# A nanobody against a polymerase beta nucleotidyltransferase domain-containing protein

The starting design was a nanobody (VHH) modeled against a polymerase beta nucleotidyltransferase domain-containing protein from Candidatus Methanofastidiosa. All structures and binding effects described here were computed, not measured.

Target sequence: MSDPLIDKFQKEAVPIIIKEFKPNRLILFGSRIKGNVRADSDIDVILISPFFENIKSVNRMSIFLKKVPFKKHIDYLCYTNEEFNIIQEESGIIQSALKNSLDVEV

Starting nanobody: QVQLVESGGGLVQAEGSLRLSCLVSGDIFDPYVLGWYRQAPGKQREFVARIYSDDDTRYADSVRGRFTISKDNSKKTLYLQMGSLQPEDTAVYYCRLYWYRTYWGQGTQVTVSS

A model of the two together, with the target as the first chain:
């Protein structure tokens, strides 16, 4: 239940994410949420925000990393609502990720 | 200890108005997100409105133009001005706050009669 890296992410990164992206949803997933954690495991994130509506998909990673300094690597996927509505119906990988996920109720 | 206490609910006629208040007690100054959610009987809780620490706002499509969210940090109070109320707005309304985690109030009943 208590993962120090997730706690640190929520304390340090989430406030910045809220300020810069005002997301509709912020979802944590992957091995850290499932509890199968090695010390070197990354945080897996789905960020859903209207911020990205006029930003090409290839540019989203660099914008996120510039705005959200966090020492550990973040494996993240940035979508608009409309994009996420589509991908969650079409992608088995996303569907599987959502089965064991933590929605940070931002 | 953080507590959220809603007030201002009640019975109102269709097309009427109500103003909800949510008092935030505890050691929170200028929370990152404050908001209102609602839950009608037999339905899932749904988003109504939210306001950020920089006063930017978001609304559900079903309430846009009719409801106004606001806050007064000096009084530690969140407000929801609800106008042009319809029977479909009948629900328990919950105050919500994000400050490193999410806090919920106990809710206040709003009933709109036709």
């Amino acid at each position: 239940m208590s993962d120090p890296l997730i706690d640190k992410f929520q304390k340090e990164a989430v406030p910045i994410i809220i300020k810069e992206f005002k997301p509709n949803r912020l979802i944590l997933f992957g091995s850290r949420i499932k509890g199968n954690v090695r010390a070197d495991s990354d945080i897996d994130v789905i960020l859903i925000s209207p911020f990205f509506e006029n930003i090409k998909s290839v540019n989203r990673m660099s914008i996120f990393l510039k705005k959200v300094p966090f020492k550990k690597h973040i494996d993240y996927l940035c979508y608009t609502n409309e994009e996420f509505n589509i991908i969650q119906e079409e992608s088995g990988i996303i569907q599987s990720a959502l089965k064991n996920s933590l929605d940070v109720e931002v | 200890q953080v507590q959220l206490v809603e007030s201002g609910g009640g019975l109102v006629q269709a097309e009427g108005s109500l103003r909800l208040s949510c008092l935030v007690s505890g050691d929170i100054f200028d929370p990152y997100v404050l908001g209102w959610y609602r839950q009608a009987p037999g339905k899932q809780r749904e988003f109504v409105a939210r306001i950020y620490s920089d006063d930017d706002t978001r609304y559900a499509d079903s309430v846009r133009g009719r409801f106004t969210i606001s806050k007064d940090n000096s009084k530690k109070t969140l407000y929801l001005q609800m106008g042009s109320l319809q029977p479909e707005d009948t629900a328990v309304y919950y105050c919500r706050l994000y400050w490193y985690r999410t806090y919920w109030g106990q809710g206040t009943q709003v009933t709109v009669s036709s």

Residues are numbered sequentially along each chain, not by an antibody scheme, and every swap was in the nanobody.

The nanobody's Y32 and V33 (CDR1), Y52 (CDR2), and Y98 and Y100 (CDR3) covered a target helix bearing K11, V14, P15 and I18. Its D54 and D56 formed salt bridges with K22 in the adjoining target loop. Its R96, T102 and framework W104 hydrogen-bonded to the end of the target chain, at E105 and V106. This design was the first parent sequence, the best so far against which a step was judged.

## Step 1: Y100W

The predicted binding outcome for Y100W was a large loss. The tyrosine had rested against target K11 and P15, but with tryptophan no reliable pose emerged. The larger ring may not have fitted beside the helix.

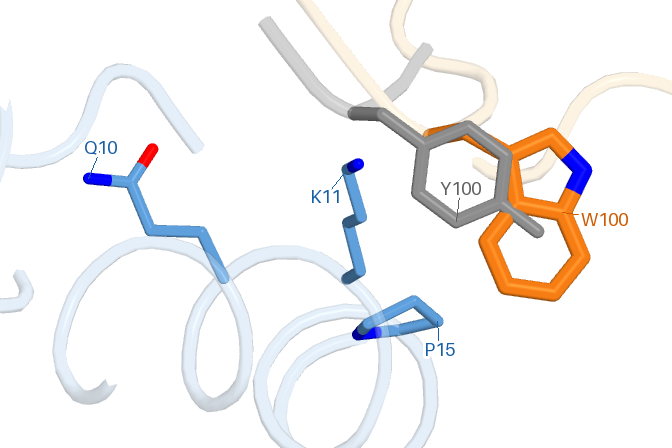
Y100W near target Q10, K11 and P15, with the old side chain gray, the new one orange and target residues blue. Dashes in these pictures mark polar contacts in a single prediction; only those that persist from model to model count as bonds in the text.

## Step 2: Y32H+R96K+W99Y

Modeled together, Y32H+R96K+W99Y appeared to enhance binding. Histidine kept the packing on target P15 and I18. Lysine kept the hydrogen bonds to the backbone of target E105 and V106 but gave up packing on V106. Neither residue at 99 touched the target consistently. These contacts did not explain the gain, and no single swap could be credited. The variant became the parent sequence.

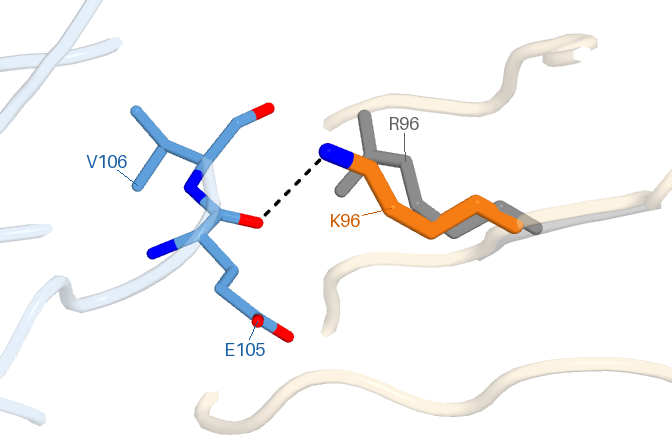
R96K beside target E105 and V106.

## Step 3: Y98P

When Y98P was introduced, predicted binding declined sharply. In the parent sequence, Y98 lay against target V14, I18, V104 and V106, spanning the helix and the chain's end. Proline, which lacks that reach and constrains the backbone, gave no dependable pose.

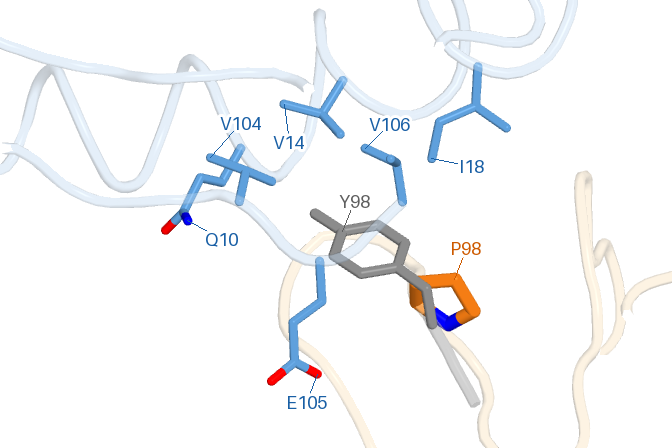
Y98P with target Q10, V14, I18, V104, E105 and V106.

## Step 4: Y52L

Computed binding strength for Y52L seemed level with the parent sequence. Leucine packed on target I18 and K22 as tyrosine had, suggesting that a nonpolar surface sufficed. Nanobody V33 reached target V106 and R58 reached target N24, while the D56 salt bridge and T102 backbone hydrogen bond lapsed. The swap was not kept.

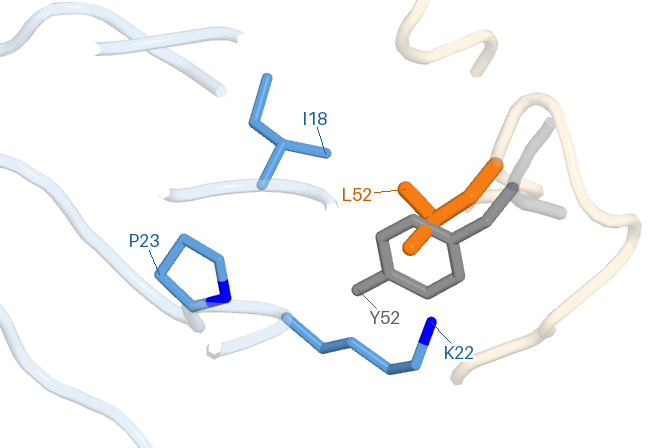
Y52L beside target I18, K22 and P23.

## Step 5: K96Y

Against the parent sequence, the predicted outcome for K96Y was a gain. Tyrosine lost the backbone hydrogen bond to target E105, kept the one to V106, and packed on that valine, as did nanobody V33. Framework Y37 now packed on target E105 in place of T102, and R45 formed a salt bridge with it. The ring probably suited the nonpolar valine while leaving the glutamate to the framework. Y96 was carried forward.

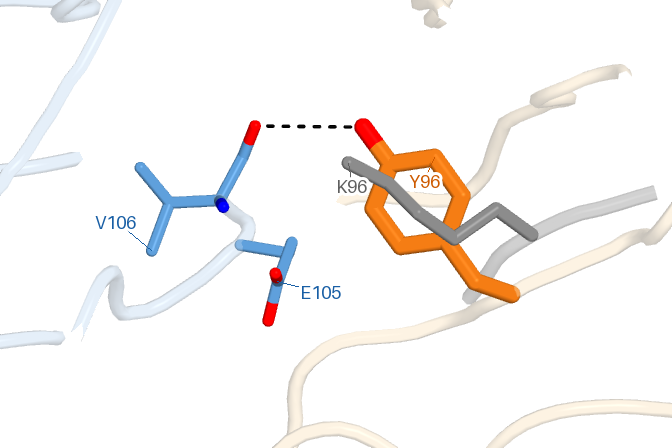
K96Y beside target E105 and V106.

## Step 6: T102D

T102D appeared in the model to impair binding severely. Threonine had hydrogen-bonded to the backbone of target E105, whereas aspartate made no lasting contact, plausibly because the two acids repelled each other. Nanobody Y98 also lost its packing on target V106.

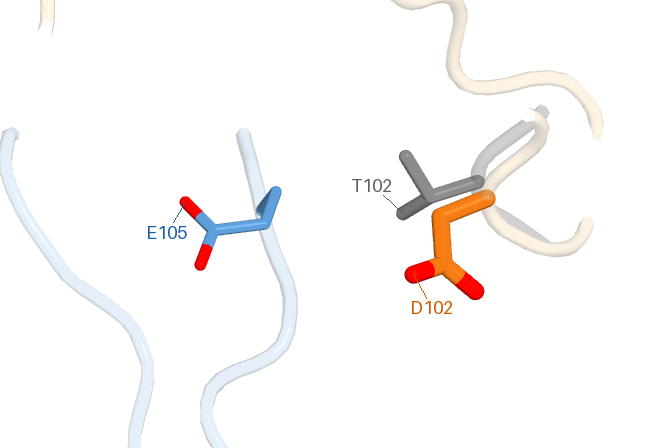
T102D near target E105.

## Step 7: Y52H+D56F+Y98N

With Y52H+D56F+Y98N, predicted binding fell steeply. Histidine preserved the packing on target I18 and K22, but phenylalanine replaced a salt bridge to K22 with packing alone. Asparagine hydrogen-bonded to the target's E105 backbone, surrendering the tyrosine's broad nonpolar contact and its hydrogen bond to the Q10 backbone. That loss was a likely contributor, though it was not isolated.

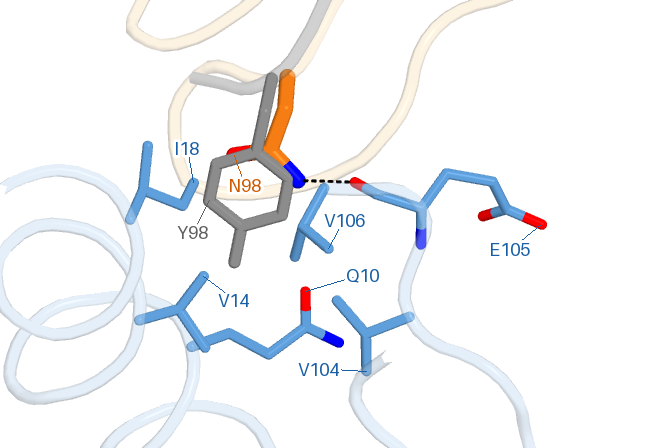
Y98N with target Q10, V14, I18, V104, E105 and V106.

## Step 8: D54E+D56T+Y96G

Modeled binding for D54E+D56T+Y96G seemed far weaker than for the parent sequence, and no pose could be trusted. One acid facing target K22 was lengthened, the other was removed, and glycine left no side chain to cover target V106. Any of these could have mattered.

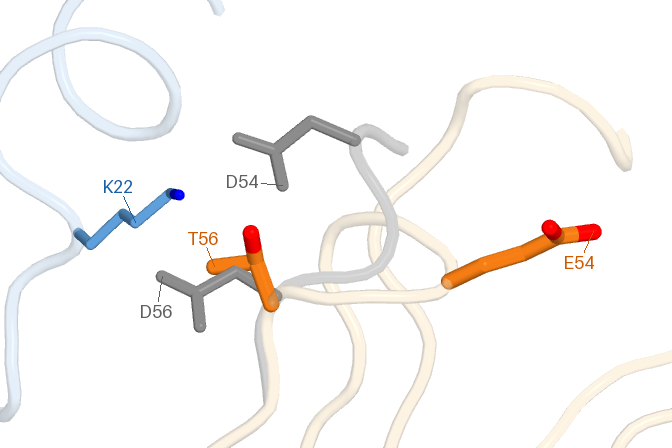
D56T and D54E near target K22, with the variant laid onto the earlier design's pose.

## Step 9: R50W+D54L+D56L

The computed outcome for R50W+D54L+D56L was a heavy loss, without a credible pose. R50 had packed on target V106 and hydrogen-bonded to its backbone, and both aspartates had paired with target K22. Leucines could not balance that lysine's charge, although the bulky tryptophan may have shared the blame.

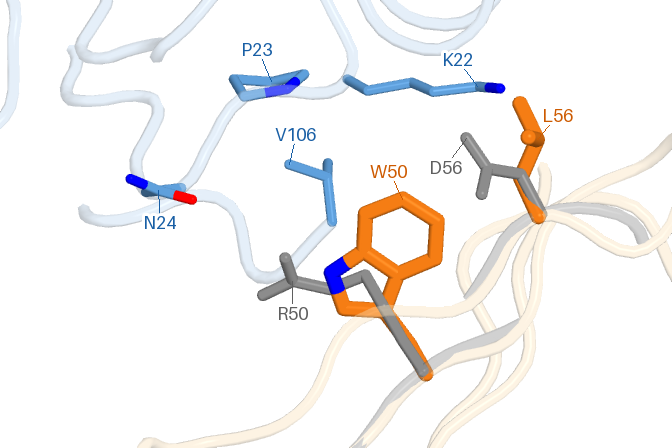
R50W and D56L near target K22, P23, N24 and V106, with the variant laid onto the earlier design's pose.

## Step 10: Y52N+Y100Q+T102V

Y52N+Y100Q+T102V appeared to impair predicted binding greatly, leaving the pose uncertain. The swaps removed the rings lying on target I18 and K22 and on K11 and P15, along with the threonine hydroxyl near target E105. Their effects could not be separated.

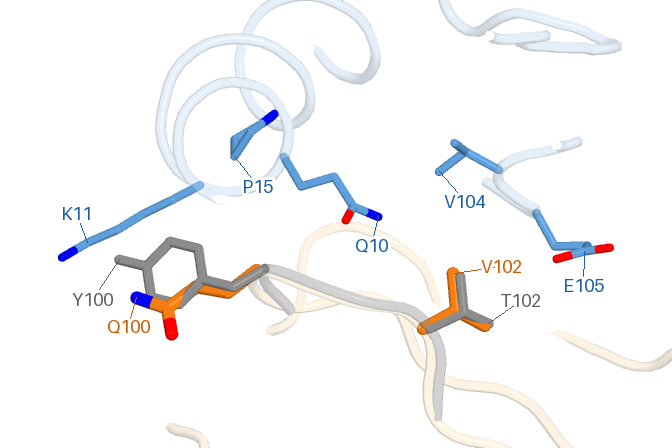
Y100Q and T102V near target Q10, K11, P15, V104 and E105, with the variant laid onto the earlier design's pose.

## Step 11: D54M

When D54M entered the parent sequence, computed binding dropped sharply. The salt bridge to target K22 vanished, methionine found no stable contact, and nanobody H32 slipped off target I18. D56 added packing on the lysine but apparently could not replace its neighbor's charge.

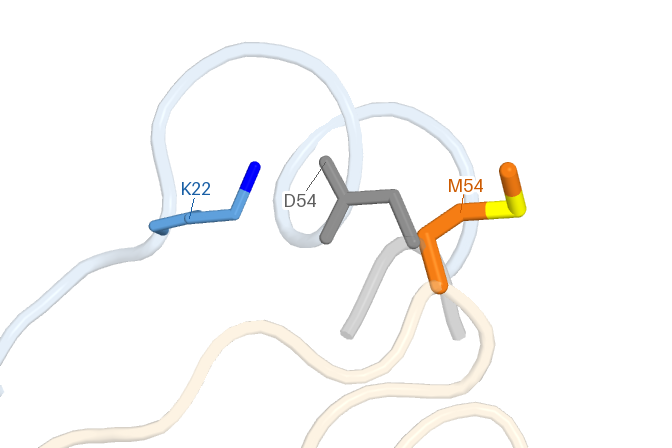
D54M near target K22.

## Step 12: Y96R

Predicted binding strength for Y96R seemed much lower than for the parent sequence. Arginine packed on target E105 and V106 and hydrogen-bonded to their backbone. However, nanobody Y37 and R45 lost hold of E105, and V33 lost V106. Extra contacts at one position evidently did not repay those lost around it.

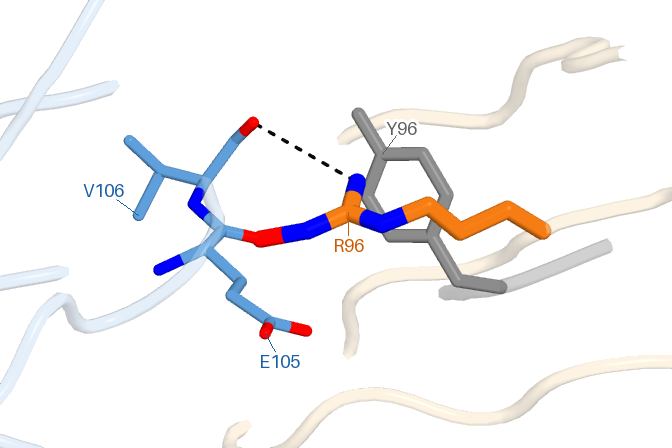
Y96R beside target E105 and V106.

## Step 13: Y96W

The modeled binding outcome for Y96W was a loss. Tryptophan packed on target E105 and V106 but lacked tyrosine's hydrogen bond to the V106 backbone. Nanobody Y37 and R45 again left E105, and Y98 left V106, suggesting that aromatic bulk alone was not enough.

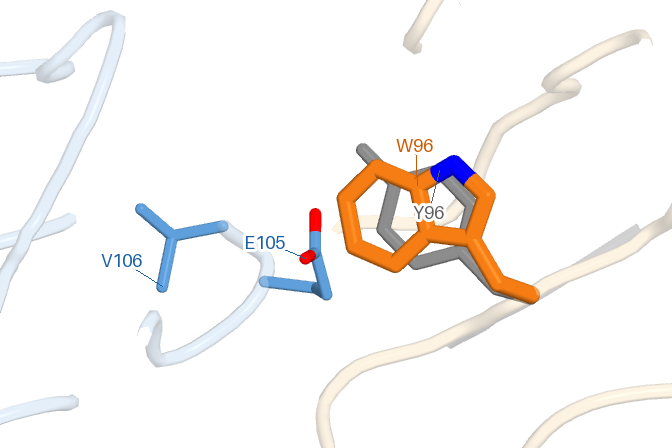
Y96W beside target E105 and V106.

## Step 14: V33L+D54I+Y96F

In the model, V33L+D54I+Y96F appeared to weaken binding drastically, and no convincing pose was found. Leucine enlarged a residue touching target V106, isoleucine removed a charge facing target K22, and phenylalanine lacked tyrosine's hydroxyl. Given D54M, the lost charge might have sufficed, so the hydroxyl's worth remained unsettled.

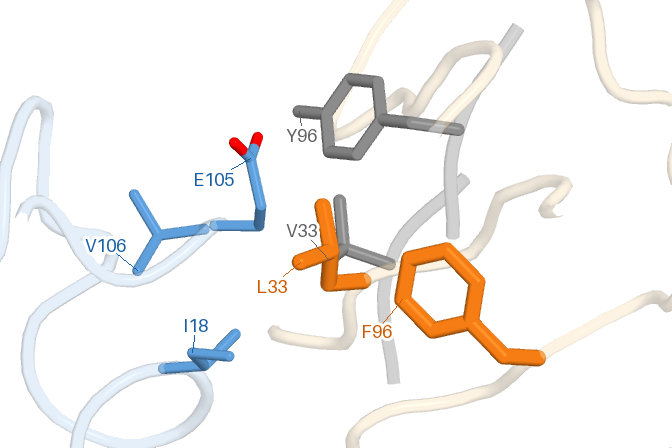
V33L and Y96F near target I18, E105 and V106.

## Step 15: Y98K

On introducing Y98K, predicted binding declined. Lysine packed on target I18 and E105 but abandoned V14, V104, V106 and the hydrogen bond to the Q10 backbone. A slender, charged side chain probably covered this nonpolar patch less well than a ring.

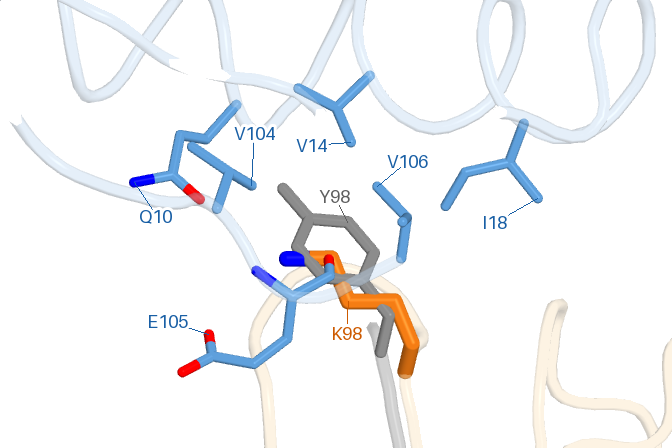
Y98K with target Q10, V14, I18, V104, E105 and V106.

## Step 16: Y100D

Computed binding for Y100D seemed stronger than for the parent sequence. Tyrosine had packed on target K11 and P15, whereas aspartate only grazed Q10 and K11. Elsewhere, nanobody T102 regained packing on target E105, R50 stopped packing on V106, and R58 approached the like-charged K22. The contacts did not readily explain the gain. A small acid may have suited the vicinity of target K11, although no salt bridge appeared. The swap was kept.

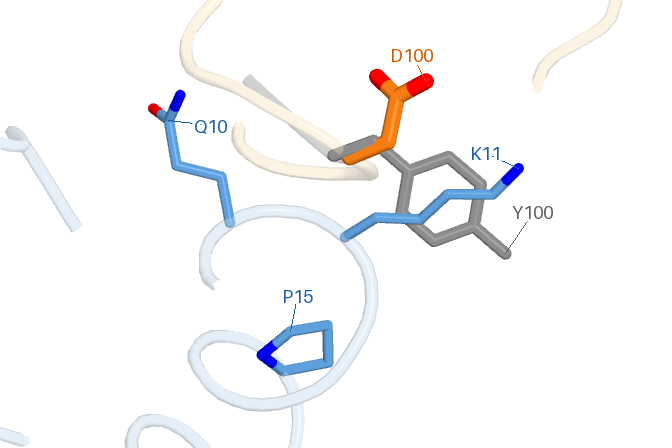
Y100D near target Q10, K11 and P15.

## The resulting design

The best design differed from the start by Y32H+R96Y+W99Y+Y100D. It was predicted to bind far better, with a confidently modeled interface.

Final nanobody: QVQLVESGGGLVQAEGSLRLSCLVSGDIFDPHVLGWYRQAPGKQREFVARIYSDDDTRYADSVRGRFTISKDNSKKTLYLQMGSLQPEDTAVYYCYLYYDRTYWGQGTQVTVSS

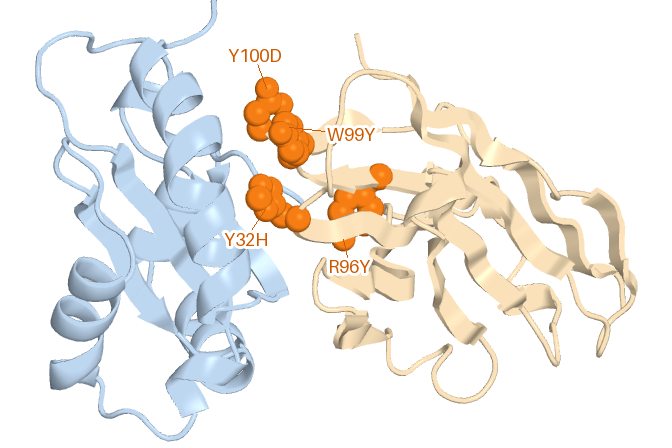
The final complex, with the target pale blue, the nanobody pale orange and side chains that differ from the start as orange spheres.

## What this target wants from a binder

The predictions favored tyrosine at nanobody position 98, covering target V14, I18, V104 and V106, and at 96, combining packing with a backbone hydrogen bond at V106. Around the target's charges, they favored aspartate at 54 facing K22 and threonine over aspartate at 102 beside E105. D56 also paired with K22, but was never swapped alone.

Position 52 accepted tyrosine or leucine against target I18 and K22, and H32 supplied further packing on P15 and I18. At 100, a small acid was preferred to either ring tried.

The predictions argued against removing the charge at 54, placing an acid at 102, or using tryptophan at 100. They also disfavored proline or lysine at 98, and arginine, lysine or tryptophan at 96.